Mutating a nanobody against NADH-quinone oxidoreductase subunit C

The target was subunit C of NADH-quinone oxidoreductase, a respiratory enzyme, from Bacteroidota. The site combined several strands, an adjoining hydrophobic loop and a helical patch, with the ends of the chain at its edges.

Target sequence: MADPTKEESTAAQDTAAAQDPTAQQNAQVLSLLHSLFGEATFSDVHEPYGLLTVTTKREHIHNIVAGLQKDETLKFHFLTTMCGINYPDNLNQELGMIYHLHSLIHNIRLRIKIFFPVADPVVPTLTDLYATANWMEREAYDFYGIIFTGHPNLRRILNVEDMDYFPMRRQYPLEDGTREDKTDLFFGR

The binder was a nanobody (VHH) that began as: QVQLVESGGGMVQPGGSLRLSCAASGFTIRNYLMSWVRRAPGKGPEWVSYIIEPYGIIDYADSVKGRFTISRDNAKNTLYLQMNSLKPEDTALYYCARLDFGSGAPGEVIWGQGTQVTVSS

Here is the predicted structure of the unmutated complex.
């Protein structure tokens, strides 16, 4: 028994309603989101490939992430992804951010999306909550022009001297999709 | 075979120190989020620390800040946890874990078998 989270989550439970443990966990997470922040705060709720995905407004994102970080039930200690998205045909919501939160000890993942106008691409920083946000926000700023209010050093990673040492890193939007260990940068990492 | 093997646990008096190791095989640790998690007797799992290359990002649970230090040696493909000023509440089975980090779909977590740390007062 190598996974410490599996012993506690599976050993004594007998679920009467659902036989899909991922769907049951997602229902628990969604219930918490509604309890903490209100059901009306979230929209477009779905679970592509088992990953609970919710949409909220940019003015809510900092409060939601801070509340989840502090929550002792689910313990979301990791912000593993922040990336920009662009839907040019989605008028007045052309830009967005995607956030992945992970509770390692419960093996629970959550995707949160926000959308906002390209003409006003401002969102709050999460650098006060997660150290990982610093670089990921700078990447989103560099690629999409999204401005993170409160970021301590929001400047382009394309400071040529700094980033030219690692040019392949700006080209790795696919890094989020790979789990393979890579030893050669020519193959995408 | 992807594998993580922890070692370095043992018994120590309060105030003592231990250094845990997590030897990785079948992959290189430098491009992954590596983490320590512990499970105390009769309690649920508790996250301890993580390290992310290449950004040098390190974070700790409040309960261990200032006492524990996470590090790695890429040449030895090994993750470390230096534990100082140990307390009885640090008694636990300590696991290392590998997570994917960055854009894309989240990957599967890989766990080690754990190493026991016992701090007796």

Residues are numbered sequentially along each chain, not by an antibody scheme. All structures and binding effects described here were computed, and none was measured in a laboratory.

In the starting model, the binder's CDR3 loop lay across the target's strands, CDR2 reached the helical patch around target T132, and CDR1 met target F78. Framework residues covered the target's N-terminus and its L104 and I105. Each variant was made from the best design at that point, called the baseline, and compared with it.

The binder was first modified through F101E, in CDR3, and its predicted affinity fell sharply. The phenylalanine had rested against target T132 and M136, whereas the glutamate variant could not be placed reliably on the target. Putting a charge beside a methionine, where a nonpolar ring had been, was probably costly. F101 stayed.

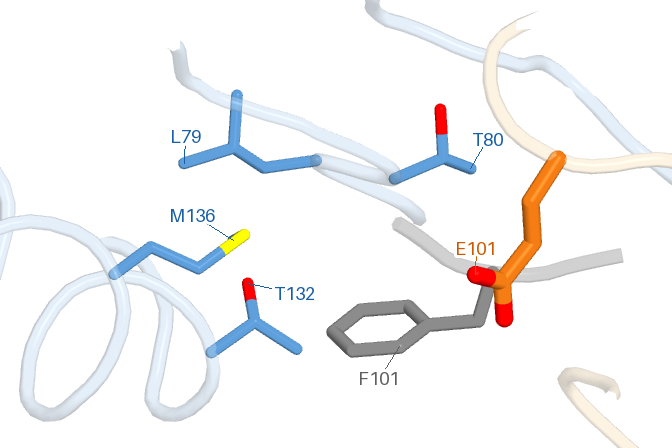
F101E near target L79, T80, T132 and M136, with the old side chain gray, the new one orange and target residues blue. Throughout, dashed lines are the polar contacts of just the one model drawn; the discussion ignores those that don't recur across predictions.

What Y55L produced in CDR2 was essentially unaltered predicted binding. The tyrosine had lain against target W135 and hydrogen-bonded to target E139. Leucine kept only the W135 contact, while the binder shifted and its P106 met target H100. The hydrogen bond may have been dispensable, or the new contact may have offset its loss. The baseline was unchanged.

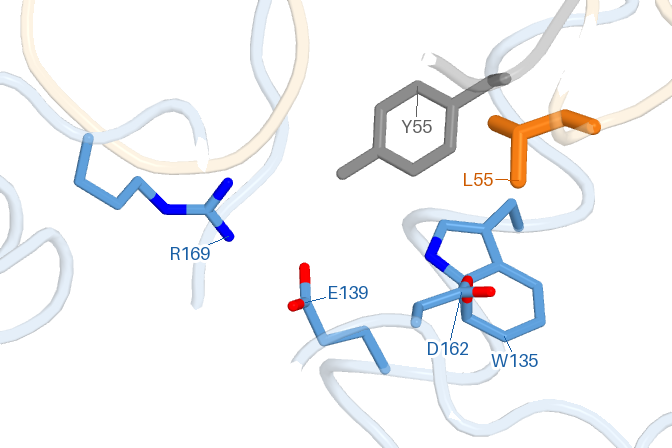
Y55L with target W135, E139, D162 and R169.

According to the model, Y50N, also in CDR2, likely diminished binding. The tyrosine had contacted target F78 and T132, and with asparagine no dependable binding arrangement emerged. A short amide presumably could not replace a broad ring beside the target's phenylalanine. The mutation was dropped.

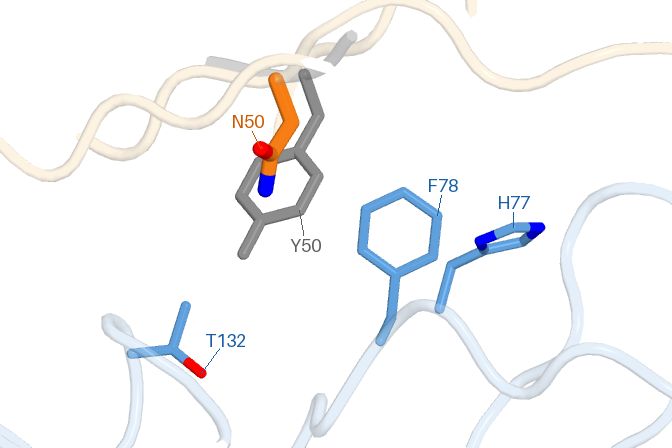
Y50N with target H77, F78 and T132.

With the CDR3 mutation S103G, predicted affinity held steady. The serine had only grazed target T81, and glycine made a backbone hydrogen bond to it. The serine side chain seemed to contribute little, and the new bond brought no evident net benefit, so the baseline kept S103.

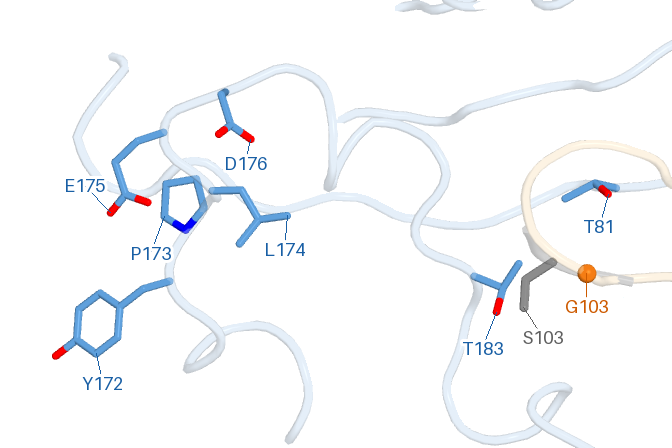
S103G with target T81, T183 and the stretch from Y172 to D176.

The CDR2 mutation P54R produced tighter predicted binding. Proline had made no consistent contact, and arginine only brushed target P167. So light a touch does not explain the gain, although replacing proline may have let the loop settle differently. This variant became the baseline.

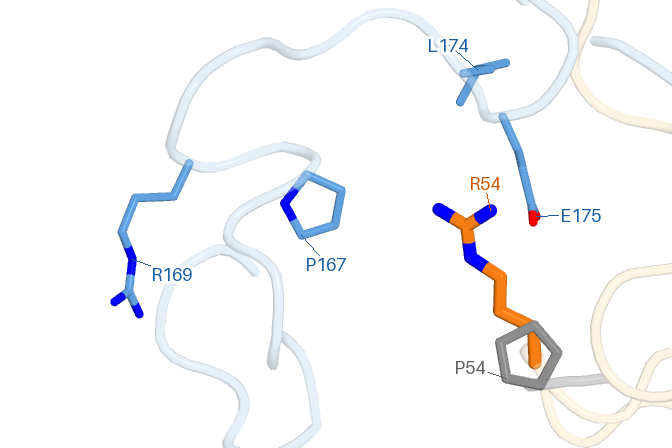
P54R with target P167, R169, L174 and E175.

The model indicated that A105Y, in CDR3, likely enhanced binding. Alanine had been in marginal contact with target H100 and R111, and tyrosine only skimmed R111, while binder G104 lost a backbone hydrogen bond to target H100. These contacts did not account for the improvement either. Y105 joined R54 in the baseline.

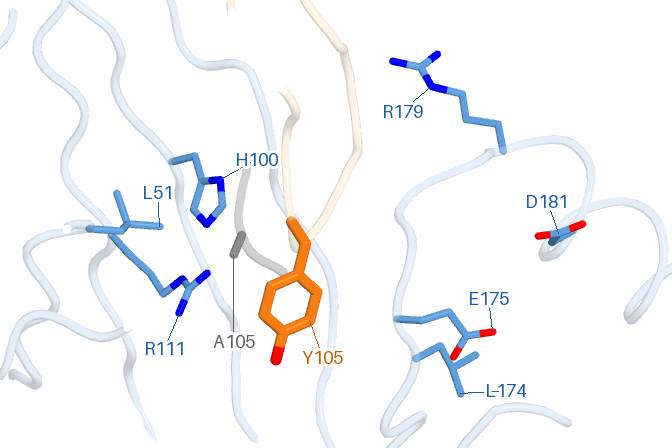
A105Y among target residues including L51, H100 and R111.

When CDR2 was modified through Y50P, predicted affinity dropped steeply. The tyrosine had leaned on target F78, and the proline variant had no trustworthy placement. Proline removes both the aromatic ring and a backbone NH, so it may also have distorted the base of the loop. Y50 was retained.

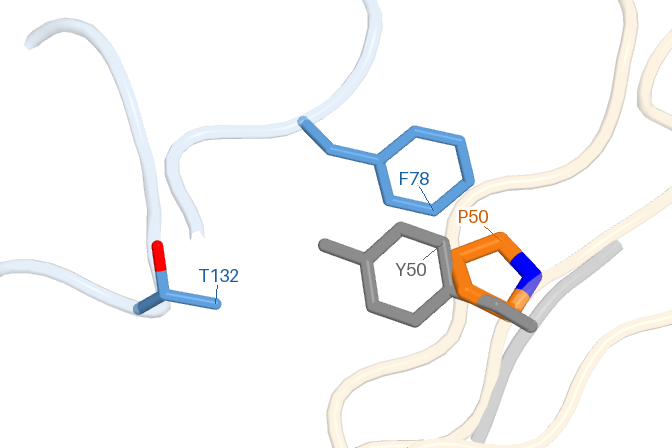
Y50P laid onto the earlier design's pose, with target F78 and T132.

What P106S produced in CDR3 was stronger predicted binding. Proline had sat against target H100 and R109, whereas serine hydrogen-bonded to R109 through its backbone. The pose shifted: binder Y105 settled onto target T80 and H100, and binder G102 gained a backbone hydrogen bond to target T81. Meanwhile, binder F101 lost its packing against target T80, T132 and M136. A small, less constrained residue plausibly let the loop seat its new tyrosine on the strands. The mutation was carried forward.

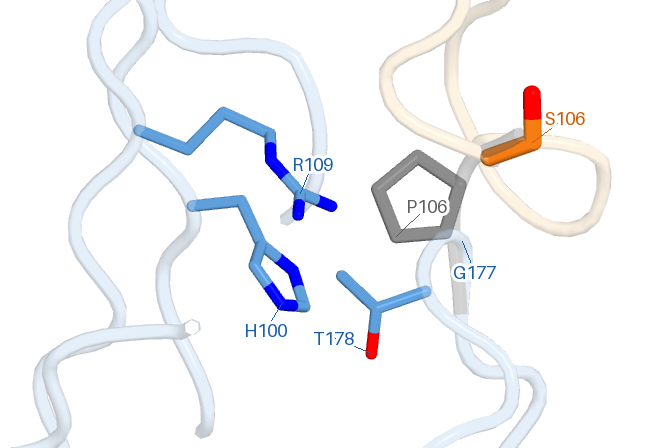
P106S with target H100, R109, G177 and T178.

By the model's account, G102S in CDR3 likely weakened binding greatly. The glycine backbone had hydrogen-bonded to the backbone of target T80 and to target T81, and with serine the model found no convincing complex. Such a close approach may leave no room for a side chain, or may need backbone angles that glycine adopts most easily. G102 stayed.

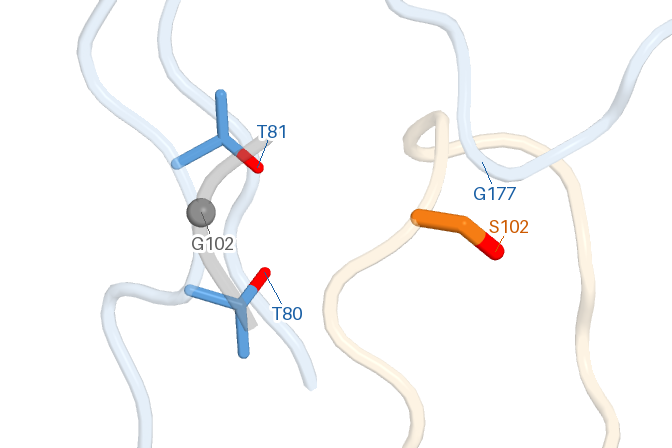
G102S laid onto the earlier design's pose, with target T80, T81 and G177.

The neighboring position was changed through F101N, and predicted affinity fell a long way. In this baseline the phenylalanine hardly reached target T80. Asparagine made fuller contact with it and binder Y105 gained contact with target T81, but binder G102 lost its hydrogen bonds to those threonines. F101, which was kept, may therefore have mattered by shaping CDR3, even when it scarcely touched the target.

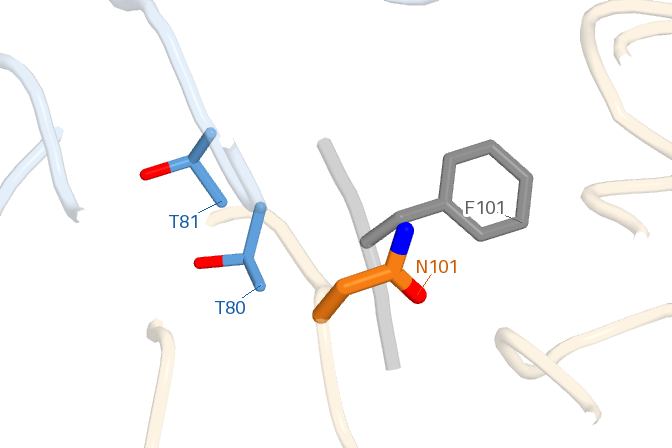
F101N with target T80 and T81.

Back in CDR2, Y50D produced much weaker predicted binding. Aspartate still contacted target F78, as tyrosine had, though binder V37 lost touch with target L104. A carboxylate is probably a poor partner for that nonpolar ring, even when it reaches it. Asparagine, proline and aspartate had all fallen short, suggesting a need for the aromatic surface of Y50, which remained.

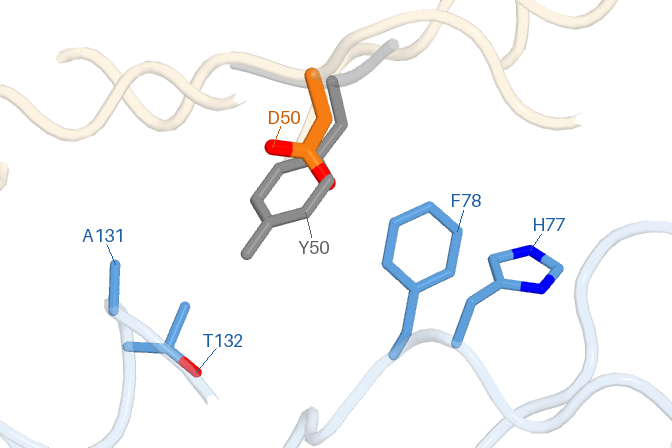
Y50D with target H77, F78, A131 and T132.

From what the model showed, I57V in CDR2 likely improved binding. Valine covered target A131 and T132 just as isoleucine had, and binder Y55 gained a contact with T132. Trimming a carbon may have let the loop fit more closely against the helix while preserving its hydrophobic contact. V57 entered the baseline.

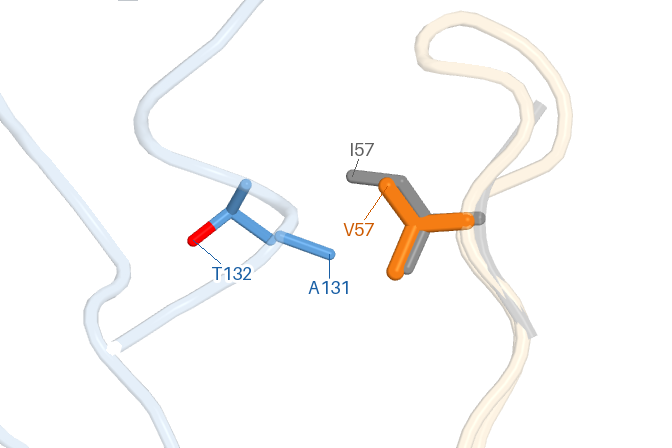
I57V with target A131 and T132, the old binder laid onto the new pose.

The reversion S106P restored the original residue in CDR3, and predicted affinity declined. The serine's backbone hydrogen bond to target R109 gave way to proline packing there. In the shifted pose, binder S103 gained backbone hydrogen bonds to target T81 and H100, but binder Y105 left target T80 and H100 and met target Y49. Binder Y55 also lost target T132. This supported the idea that serine helped to position Y105, and S106 was kept.

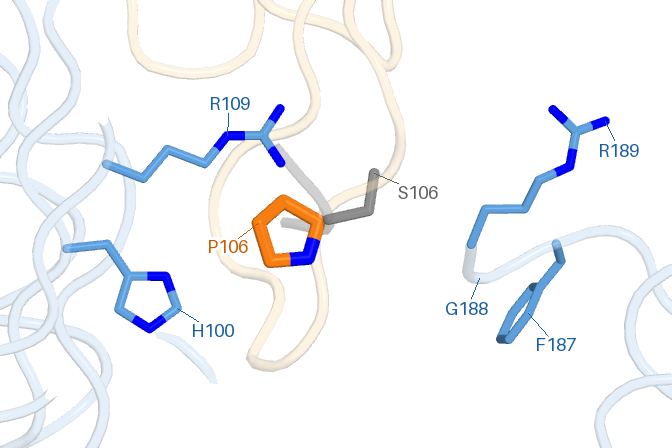
S106P with target H100, R109, F187, G188 and R189.

What Y105A, another CDR3 reversion, produced was far weaker predicted binding. The tyrosine had spread over target T80, H100 and H102 and hydrogen-bonded to H102. Alanine offered only a backbone hydrogen bond to target R109, and binder W111 lost contact with target A2. A ring bearing a hydroxyl appeared well matched to this partly polar patch of threonine and histidines. Y105 stayed.

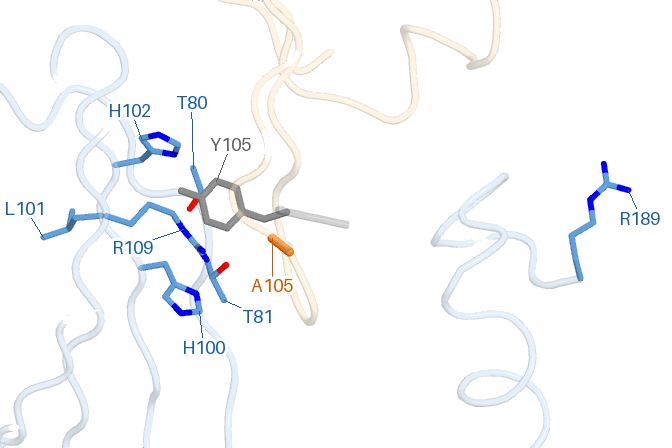
Y105A among target residues including T80, H100, H102 and R109.

The model suggested that V57Y in CDR2 likely diminished binding severely. Tyrosine kept the valine's contacts with target A131 and T132 and added a hydrogen bond to the A131 backbone. However, binder Y55 lost target M136, and binder W111 lost target A2. The extra bulk probably disturbed the wider fit by more than the new bond could repay. The baseline kept valine.

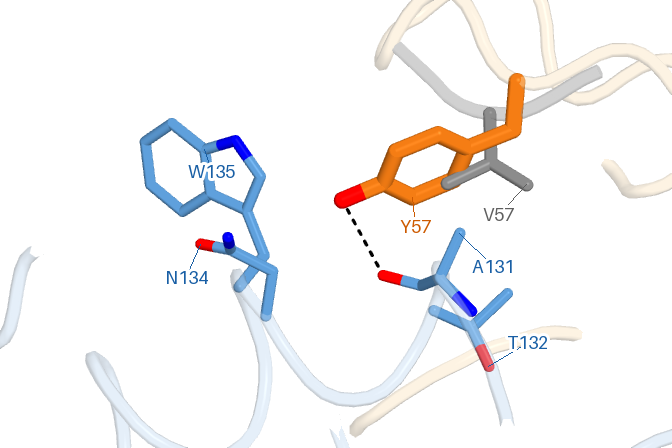
V57Y with target A131, T132, N134 and W135.

With D100N in CDR3, computed affinity stayed about level. Aspartate and asparagine each made only glancing contact with target T80, so the negative charge seemed to matter little here. The mutation was not adopted.

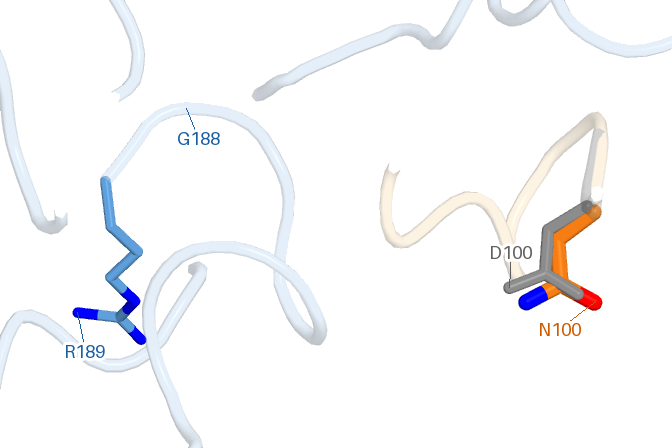
D100N with target G188 and R189.

The CDR3 mutation S106I produced a large loss of predicted binding. In place of the serine's backbone bond to target R109, isoleucine pressed against target L51, H100 and R109. The binder moved, and its Y55, S103 and G107 gained hydrogen bonds to target E139, T81 and R109, respectively. Yet binder Y105 lost its packing against target T80 and H100 and its hydrogen bond to target H102. As with proline, contact at position 106 apparently came at the expense of a more valuable neighbor. S106 remained.

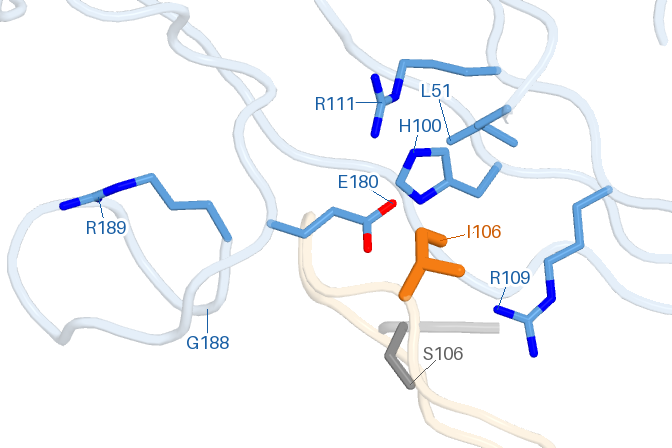
S106I among target residues including L51, H100, R109 and R111.

Judging by the model, G104A in CDR3 likely had little effect on binding. Glycine had faintly touched target F187, and alanine found no regular partner. This position seemed able to accept a methyl group without profiting from it, and the baseline stood.

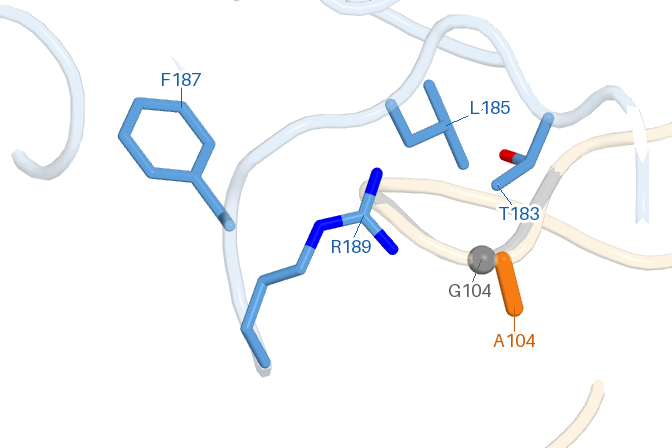
G104A with target T183, L185, F187 and R189.

The best design overall carried P54R, I57V, A105Y and P106S. It was predicted to bind far better than the starting nanobody, and its interface was modelled with confidence.

Final sequence: QVQLVESGGGMVQPGGSLRLSCAASGFTIRNYLMSWVRRAPGKGPEWVSYIIERYGVIDYADSVKGRFTISRDNAKNTLYLQMNSLKPEDTALYYCARLDFGSGYSGEVIWGQGTQVTVSS

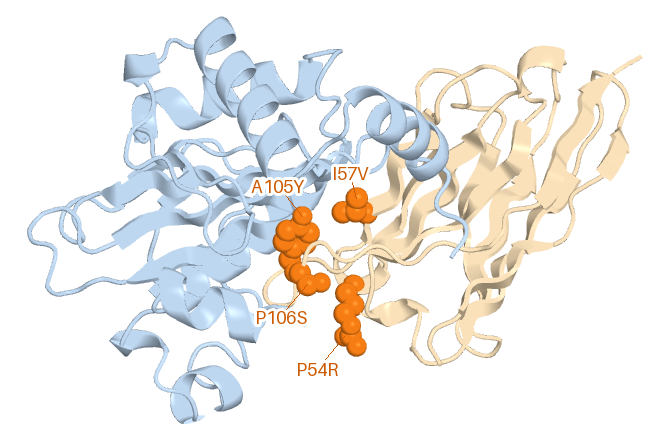
The final complex, with the target pale blue, the binder pale orange and side chains that differ from the start as orange spheres.

Against this target, the predictions favored a CDR3 seated closely on the strands. That meant glycine at binder position 102, bonding through its backbone to target T80 and T81, and tyrosine at 105, covering target T80, H100 and H102. Serine at 106 and phenylalanine at 101 appeared to support that arrangement. In CDR2, they favored tyrosine at 50 against target F78, a compact valine at 57 against target A131 and T132, and arginine over proline at 54, for reasons the contacts left unclear.

The rest of the modelled interface was largely hydrophobic and was never varied. Binder L33, W47 and L99 gathered around target F78, while binder V37, P45, Y95, V109 and W111 covered the target's N-terminus, L104 and I105. Binder R39 added a salt bridge to target E7. Binder positions 55, 100, 103 and 104 each tolerated the one substitution tried.

The predictions argued against glutamate or asparagine at 101, short polar residues or proline at 50, even a small serine side chain at 102, alanine at 105 and a bulky ring at 57. They also disfavored proline or isoleucine at 106, where extra contacts came with the displacement of Y105 from its place on the strands.